Mutating a nanobody against Arabidopsis BCAT1

Our target is mitochondrial branched-chain-amino-acid aminotransferase 1 (BCAT1) from Arabidopsis thaliana.

Here is its sequence: KIWGFRMHGTKAAASVVEEHVSGAEREDEEYADVDWDNLGFSLVRTDFMFATKSCRDGNFEQGYLSRYGNIELNPAAGILNYGQGLIEGMKAYRGEDGRVLLFRPELNAMRMKIGAERMCMHSPSVHQFIEGVKQTVLANRRWVPPPGKGSLYLRPLLFGSGASLGVAAASEYTFLVFGSPVQNYFKEGTAALNLYVEEVIPRAYLGGTGGVKAISNYGPVLEVMRRAKSRGFSDVLYLDADTGKNIEEVSAANIFLVKGNTIVTPATSGTILGGITRKSIIEIALDLGYKVEERSVPVEELKEAEEVFCTGTAAGVASVGSITFKNTRTEYKVGDGIVTQQLRSILVGIQTGSIQDTKDWVLQIA

And here is the starting nanobody, numbered straight along the chain: EVQLLESGGGEVQPGGSLRLSCAASGFTFSHYDINWYRQAPGKQREWVSTIYYGGSFNYAESVEGRFTISRDNAKNTLYLQMSSLRAEDTAVYYCAAGIDKMQVDHWGQGTLVTVKP

A model of the two together, with the target as the first chain:
């Protein structure tokens, strides 16, 4: 047996975790050798990832850091055969004063727990989730971009790793966290997005998994997104499956309309992911004195909007320059001095520590 | 065991006031958005008000200016102060907790408010 830890159990696991952090000396480098001015949203391998697993009783082990690398799975793993898996998305930011910050990480943890319940999975506790994320960021600190050069994108990942041929909940679950420095989610960078309304294929339906961040939600959007991009659009805007008349969200982002002093976003009634950026923008807008409406939004209402923007952890707050519905292209205000930019500036300021966090949203980890 | 217990309902004259309370237990109250919903006889349950995790709040148009939502995290209690009550406000009022107002994780049993015609 490896290292003879079998007979001691708990003490050996703690020692192994410290040994798995053997690359701690590399954390002393201020910055990794990366072209920080030319980041996109492509995978950049970092030094370490966090891993833990549970048994059928739902308890997760303390976990450990290991070098970033491949994982091994039984061919019959639940994730591979039945799609039993969830992702999260979050960012670590470096402030001008050198602090390293997380934004509302408890919401990501709680969202994963909710998704796990929907997918019949066990989930790490909120504390274990946040601790795994913190360890990942600290071990990869040199990969957190300099201020103004992006963020370290973090991918908490939970999946059924236990083997089964029958359609059943997995016997074992694995929780991983890895990161990659990123900047622009959309190819357009800071330029405004151009969306196409998809009328045939919905993203989600009542009774499905569109309200949770299940891995299986994202494969189906690929064909629709590819077709829209081949026609020169940035992405698609989906309509509801029930009526085909109300907007829902973009492939991986929520959508907002600005109508004077009123900001409107589709309600999250089971088919729309409850985005953390979406939630945060709602709260910021309310505090600024905007009226905010979370409701069904008929697609025809797009013609009444002055501004449109998308929200997501990866995308941040992204302006929409146009939306094409059938044969009609509607254009929206973009640029400086608009509501979208006001909201974006406040959110980013809070996330990076340049605006005082009066809501206890930011967790400093370094 | 998550529990939400509403109280404070009753009969009131038009124009009157009531204060509803919702006592919460079994979860970290301060980390949830907490909501009031209501359901009139023969109607769908409708959203009334939310107080968000971060302290912001919002109201349905039909009650704005008349109802005030608040929370006391030290006591794990949500309140709805209702004033200028109308016959249309007659409903069973429910307290609800979730991390998103439309994806409620937990519901209370409700408290009846009757505004006499």

Nothing here is measured in a lab; every structure and every effect is a computer prediction.

We begin with G54Y, in the binder's CDR2, which is predicted to impair binding severely. The backbone of Gly54 hydrogen-bonds to the target's Glu283 and Lys359. With tyrosine there, the nanobody cannot be placed reliably. A backbone lying that close to the target may leave no room for a ring. The starting design remains our parent, the best design so far and the one we mutate next.

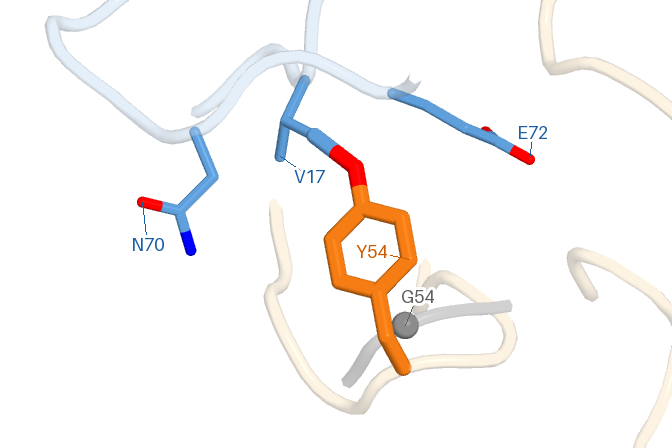
G54Y, with the old binder laid onto the new pose, shows the old residue in gray, the new in orange, and target Val17, Asn70 and Glu72 in blue. The close-ups each come from a single predicted structure, whose polar contacts are dashed; the text follows the consensus of the predictions, so the two can differ.

Round two is M102Y, in CDR3, and predicted binding is essentially unchanged. Met102 rests on Thr268 in a target loop. Tyrosine instead touches the target's Ala267 and Glu294 and hydrogen-bonds to the Glu294 backbone. That looks like an even trade, and we keep the parent.

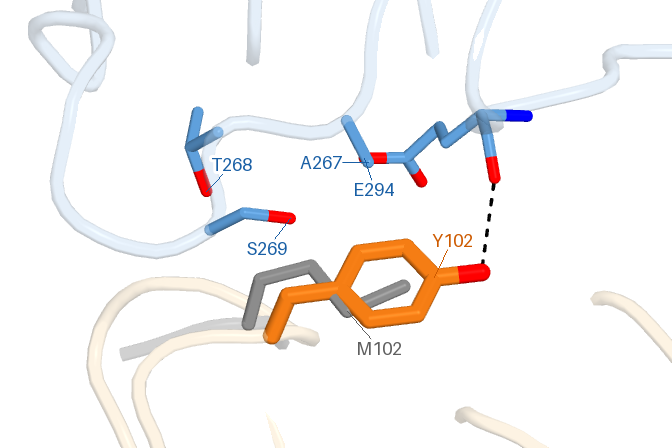
M102Y is shown with target Ala267, Thr268, Ser269 and Glu294.

At the same position, M102S gives a predicted loss. Where methionine lies against the target's Thr268, serine yields no trustworthy pose. It is probably too short to cover that loop, and methionine stays.

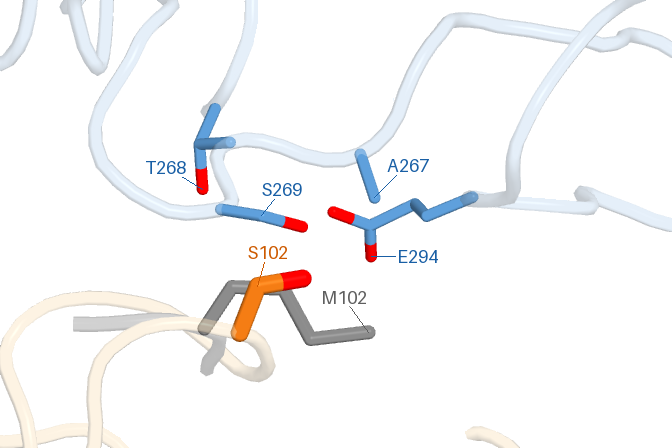
M102S is shown with target Ala267, Thr268, Ser269 and Glu294.

Next comes M102W, which is predicted to improve binding. Tryptophan keeps methionine's contact with the target's Thr268, extends over Ala267 and hydrogen-bonds to Glu294. The broad indole ring seems able to reach new surface without leaving the old, which tyrosine does not manage. This design becomes the parent.

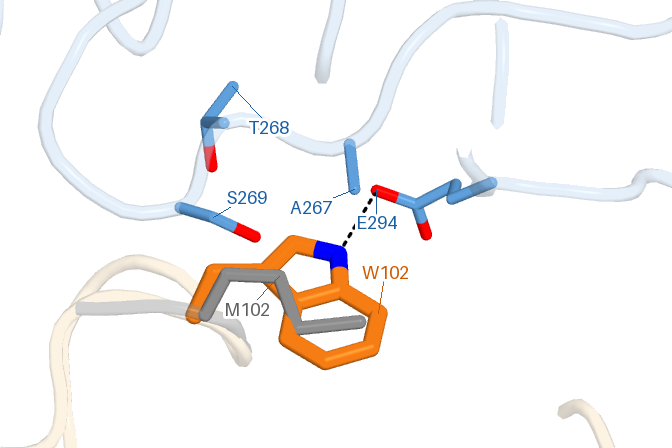
M102W is shown with target Ala267, Thr268, Ser269 and Glu294.

With W102R, predicted binding is sharply reduced. You might expect arginine to pair with the target's Glu294, but no dependable pose emerges. My reading is that the target's Ala267 and Thr268 favor a large, mostly nonpolar partner, and neither arginine nor serine supplies one. We keep Trp102.

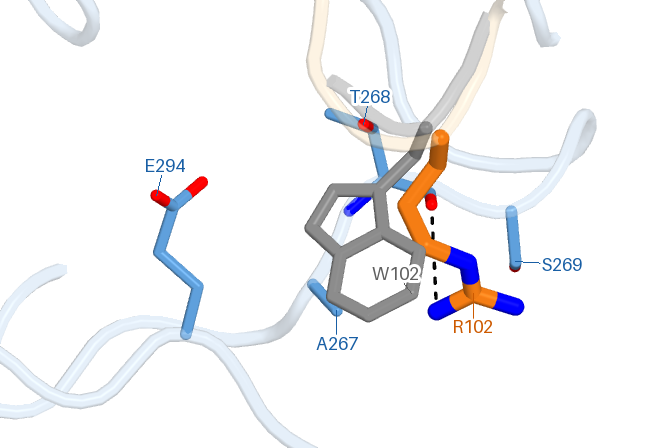
W102R is shown with target Ala267, Thr268, Ser269 and Glu294.

Round six combines Y32F in CDR1 with Y53W in CDR2, and the pair is predicted to destabilize the complex. Phe32 sits on the target's Met110, as Tyr32 does. Tyr53 hydrogen-bonds to the target's Arg104 and Glu106; Trp53 gives up those bonds, lies against Glu106, Leu107 and Trp361, and bonds to the Lys359 backbone. Nearby, the binder's Ser56 loses contacts with target Glu283 and Asp287. The larger ring may be nudging CDR2 out of place, but we cannot separate the two mutations. Neither is kept.

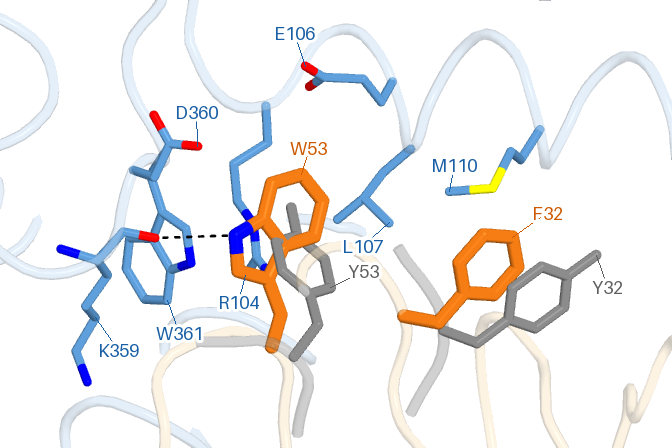
Y32F and Y53W appear among target Arg104, Glu106, Leu107, Met110, Lys359, Asp360 and Trp361.

Now Y52K, also in CDR2, which brings a large predicted loss. Tyr52 lies against Glu283 and Leu286 on a target helix, and with lysine there is no credible pose to inspect. A positive charge, even beside a glutamate, apparently cannot replace the ring's packing. The parent stands.

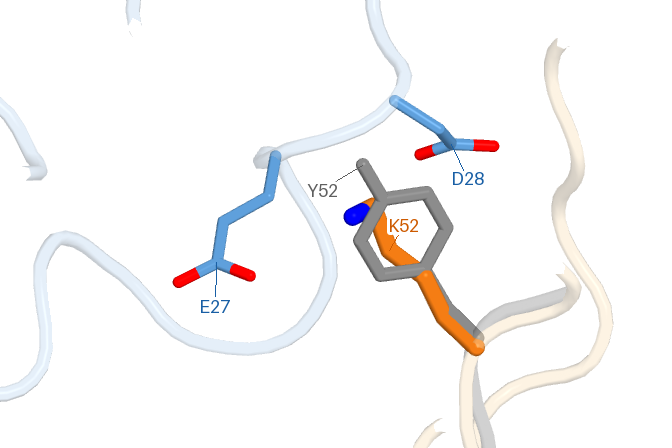
Y52K appears with target Glu27 and Asp28, the old binder laid onto the new pose.

The opposite charge, Y52E, is also predicted to impair binding severely. Again the nanobody's placement is uncertain. Repulsion from the target's Glu283 could contribute, but since both charges fare badly, the simpler inference is that this helix favors an aromatic face. Tyr52 stays.

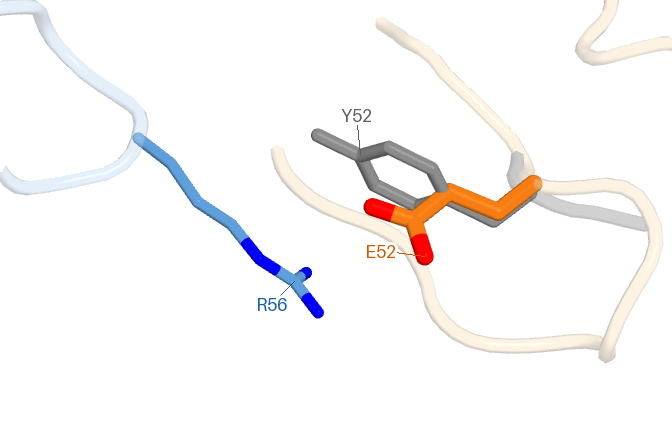
Y52E appears with target Arg56, the old binder laid onto the new pose.

Round nine pairs Y53S in CDR2 with K101R in CDR3, and predicted binding is greatly improved. Ser53 keeps a hydrogen bond to the target's Arg104, while shedding tyrosine's bond to Glu106 and its packing against Arg104 and Trp361. Arg101 retains lysine's salt bridge and packing with the target's Glu294, and adds a hydrogen bond to that residue's backbone. Elsewhere, the binder's His31 settles onto target Glu106 and Met110, and its Tyr52 onto target Ile282.

Perhaps the small serine lets neighboring residues sit closer, or perhaps arginine's extra hydrogen-bond donors suit the target's strand. Neither mutation is tried alone, so the credit belongs to the pair, and both enter the new parent.

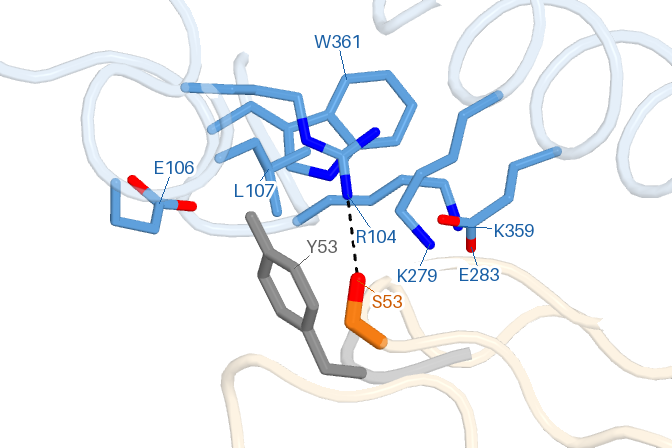
Y53S is drawn with target Arg104, Glu106, Leu107, Lys279, Glu283, Lys359 and Trp361.

F57Y, in CDR2, leaves predicted binding about the same. Either ring only grazes the target's Leu286, so the added hydroxyl presumably has little to do. The binder's Trp102 loses its contacts with target Glu294, at no evident cost. We stay with Phe57.

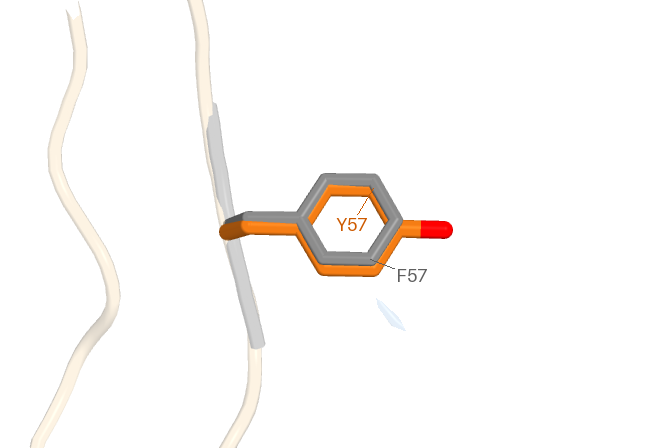
F57Y is shown with no target residue close enough to draw.

Back in CDR3, I99Y is predicted to stabilize the complex. Ile99 sits against Met110, Arg111 and Ile114 on a target helix, and its backbone hydrogen-bonds to the target's Lys279. Tyrosine preserves all of that, extends its packing to the target's Leu107, Gly274 and Lys279, and hydrogen-bonds to the Gly274 backbone. The ring appears to fill the space between helix and loop, with its hydroxyl anchoring the far end. Meanwhile, the binder's Gln103 meets target Ile114, and its Trp102 gains contact with target Ser269 while losing the Glu294 hydrogen bond. Tyr99 joins the parent.

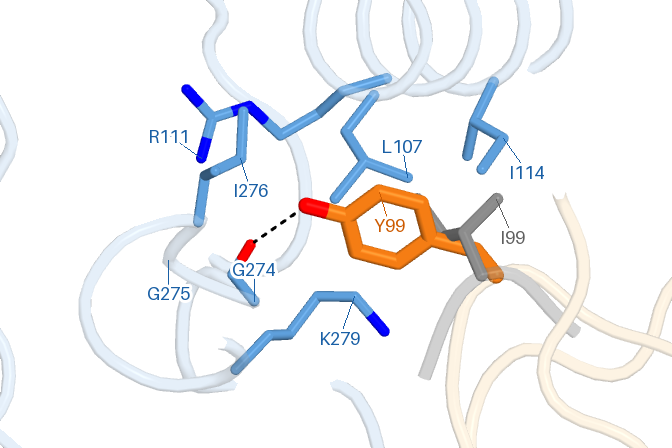
I99Y is drawn with target Leu107, Arg111, Ile114, Gly274, Gly275, Ile276 and Lys279.

Round twelve is Y99M, and predicted binding is reduced. Methionine still covers the target's Leu107, Met110, Arg111 and Ile114 and keeps the backbone bond to Lys279, but it no longer reaches Gly274. The binder's Trp102 also slips off target Thr268 and Ser269. Taken with isoleucine, this suggests that tyrosine's advantage lies in reaching beyond the helix to the loop. We keep it.

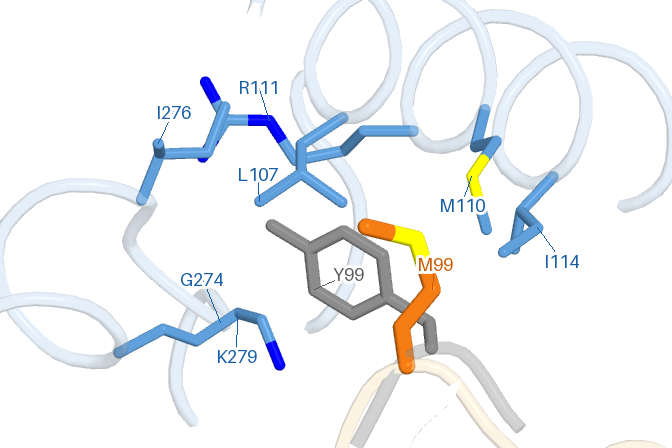
Y99M is drawn with target Leu107, Met110, Arg111, Ile114, Gly274, Ile276 and Lys279.

In CDR2, S56W produces a large predicted loss. Ser56 sits within a web of hydrogen bonds to the target's Glu283, Asp287 and Lys359. Tryptophan still touches the target's Leu286 and bonds to Asp287, but of the other hydrogen bonds only the one from its backbone to Glu283 survives. Its neighbors suffer too: binder Gly54 loses target Lys359, and binder Asn58 loses target Leu286. The bulk likely pries open a tight polar junction, and Ser56 stays.

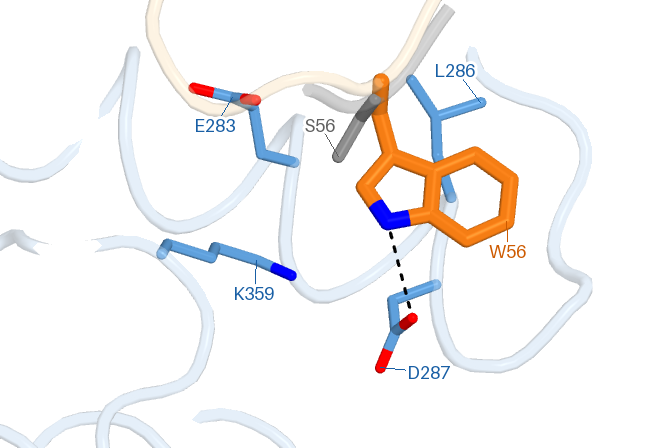
S56W appears beside target Glu283, Leu286, Asp287 and Lys359.

Two residues away, G54M is predicted to impair binding. Glycine's backbone bonds to the target's Glu283 and Lys359 give way to simple packing against Lys359, and the binder's Tyr52 loses its contacts with target Ile282 and Glu294. As with tyrosine at position 54, a sizable side chain seems to disturb the close fit of CDR2. We keep glycine.

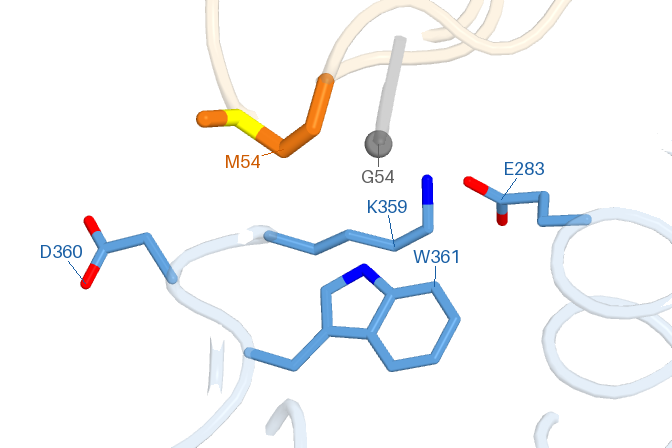
G54M appears beside target Glu283, Lys359, Asp360 and Trp361.

The best design overall is therefore the one from round eleven, carrying Y53S, I99Y, K101R and M102W. Its predicted binding is greatly improved over the start, and its interface is modelled with confidence.

Here is its sequence: EVQLLESGGGEVQPGGSLRLSCAASGFTFSHYDINWYRQAPGKQREWVSTIYSGGSFNYAESVEGRFTISRDNAKNTLYLQMSSLRAEDTAVYYCAAGYDRWQVDHWGQGTLVTVKP

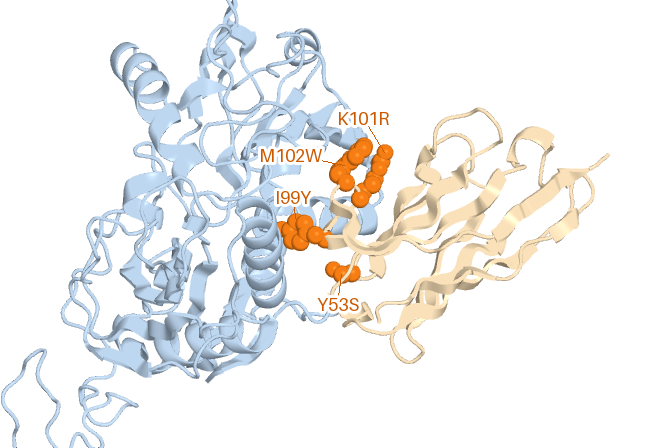
The whole final complex shows the target in pale blue and the binder in pale orange, with side chains that differ from the start as orange spheres.

So what does this target want from a binder? In CDR3, the predictions favor large aromatics: tyrosine at 99, spanning from the target's Met110 helix to its Gly274 loop, and tryptophan at 102, covering target Ala267 to Ser269. They also favor serine at 53 together with arginine at 101, though only the pair is assessed, and Arg101's contacts with target Glu294 do not persist in the final model.

In CDR2, they favor a close fit to the target helix bearing Glu283, Leu286 and Asp287, with tyrosine at 52, glycine at 54 and a small, hydrogen-bonding serine at 56. Position 57 accepts either phenylalanine or tyrosine. And they advise against a charge at 52, bulk at 54 or 56, Phe32 combined with Trp53, giving up the ring at 99, and serine or arginine at 102.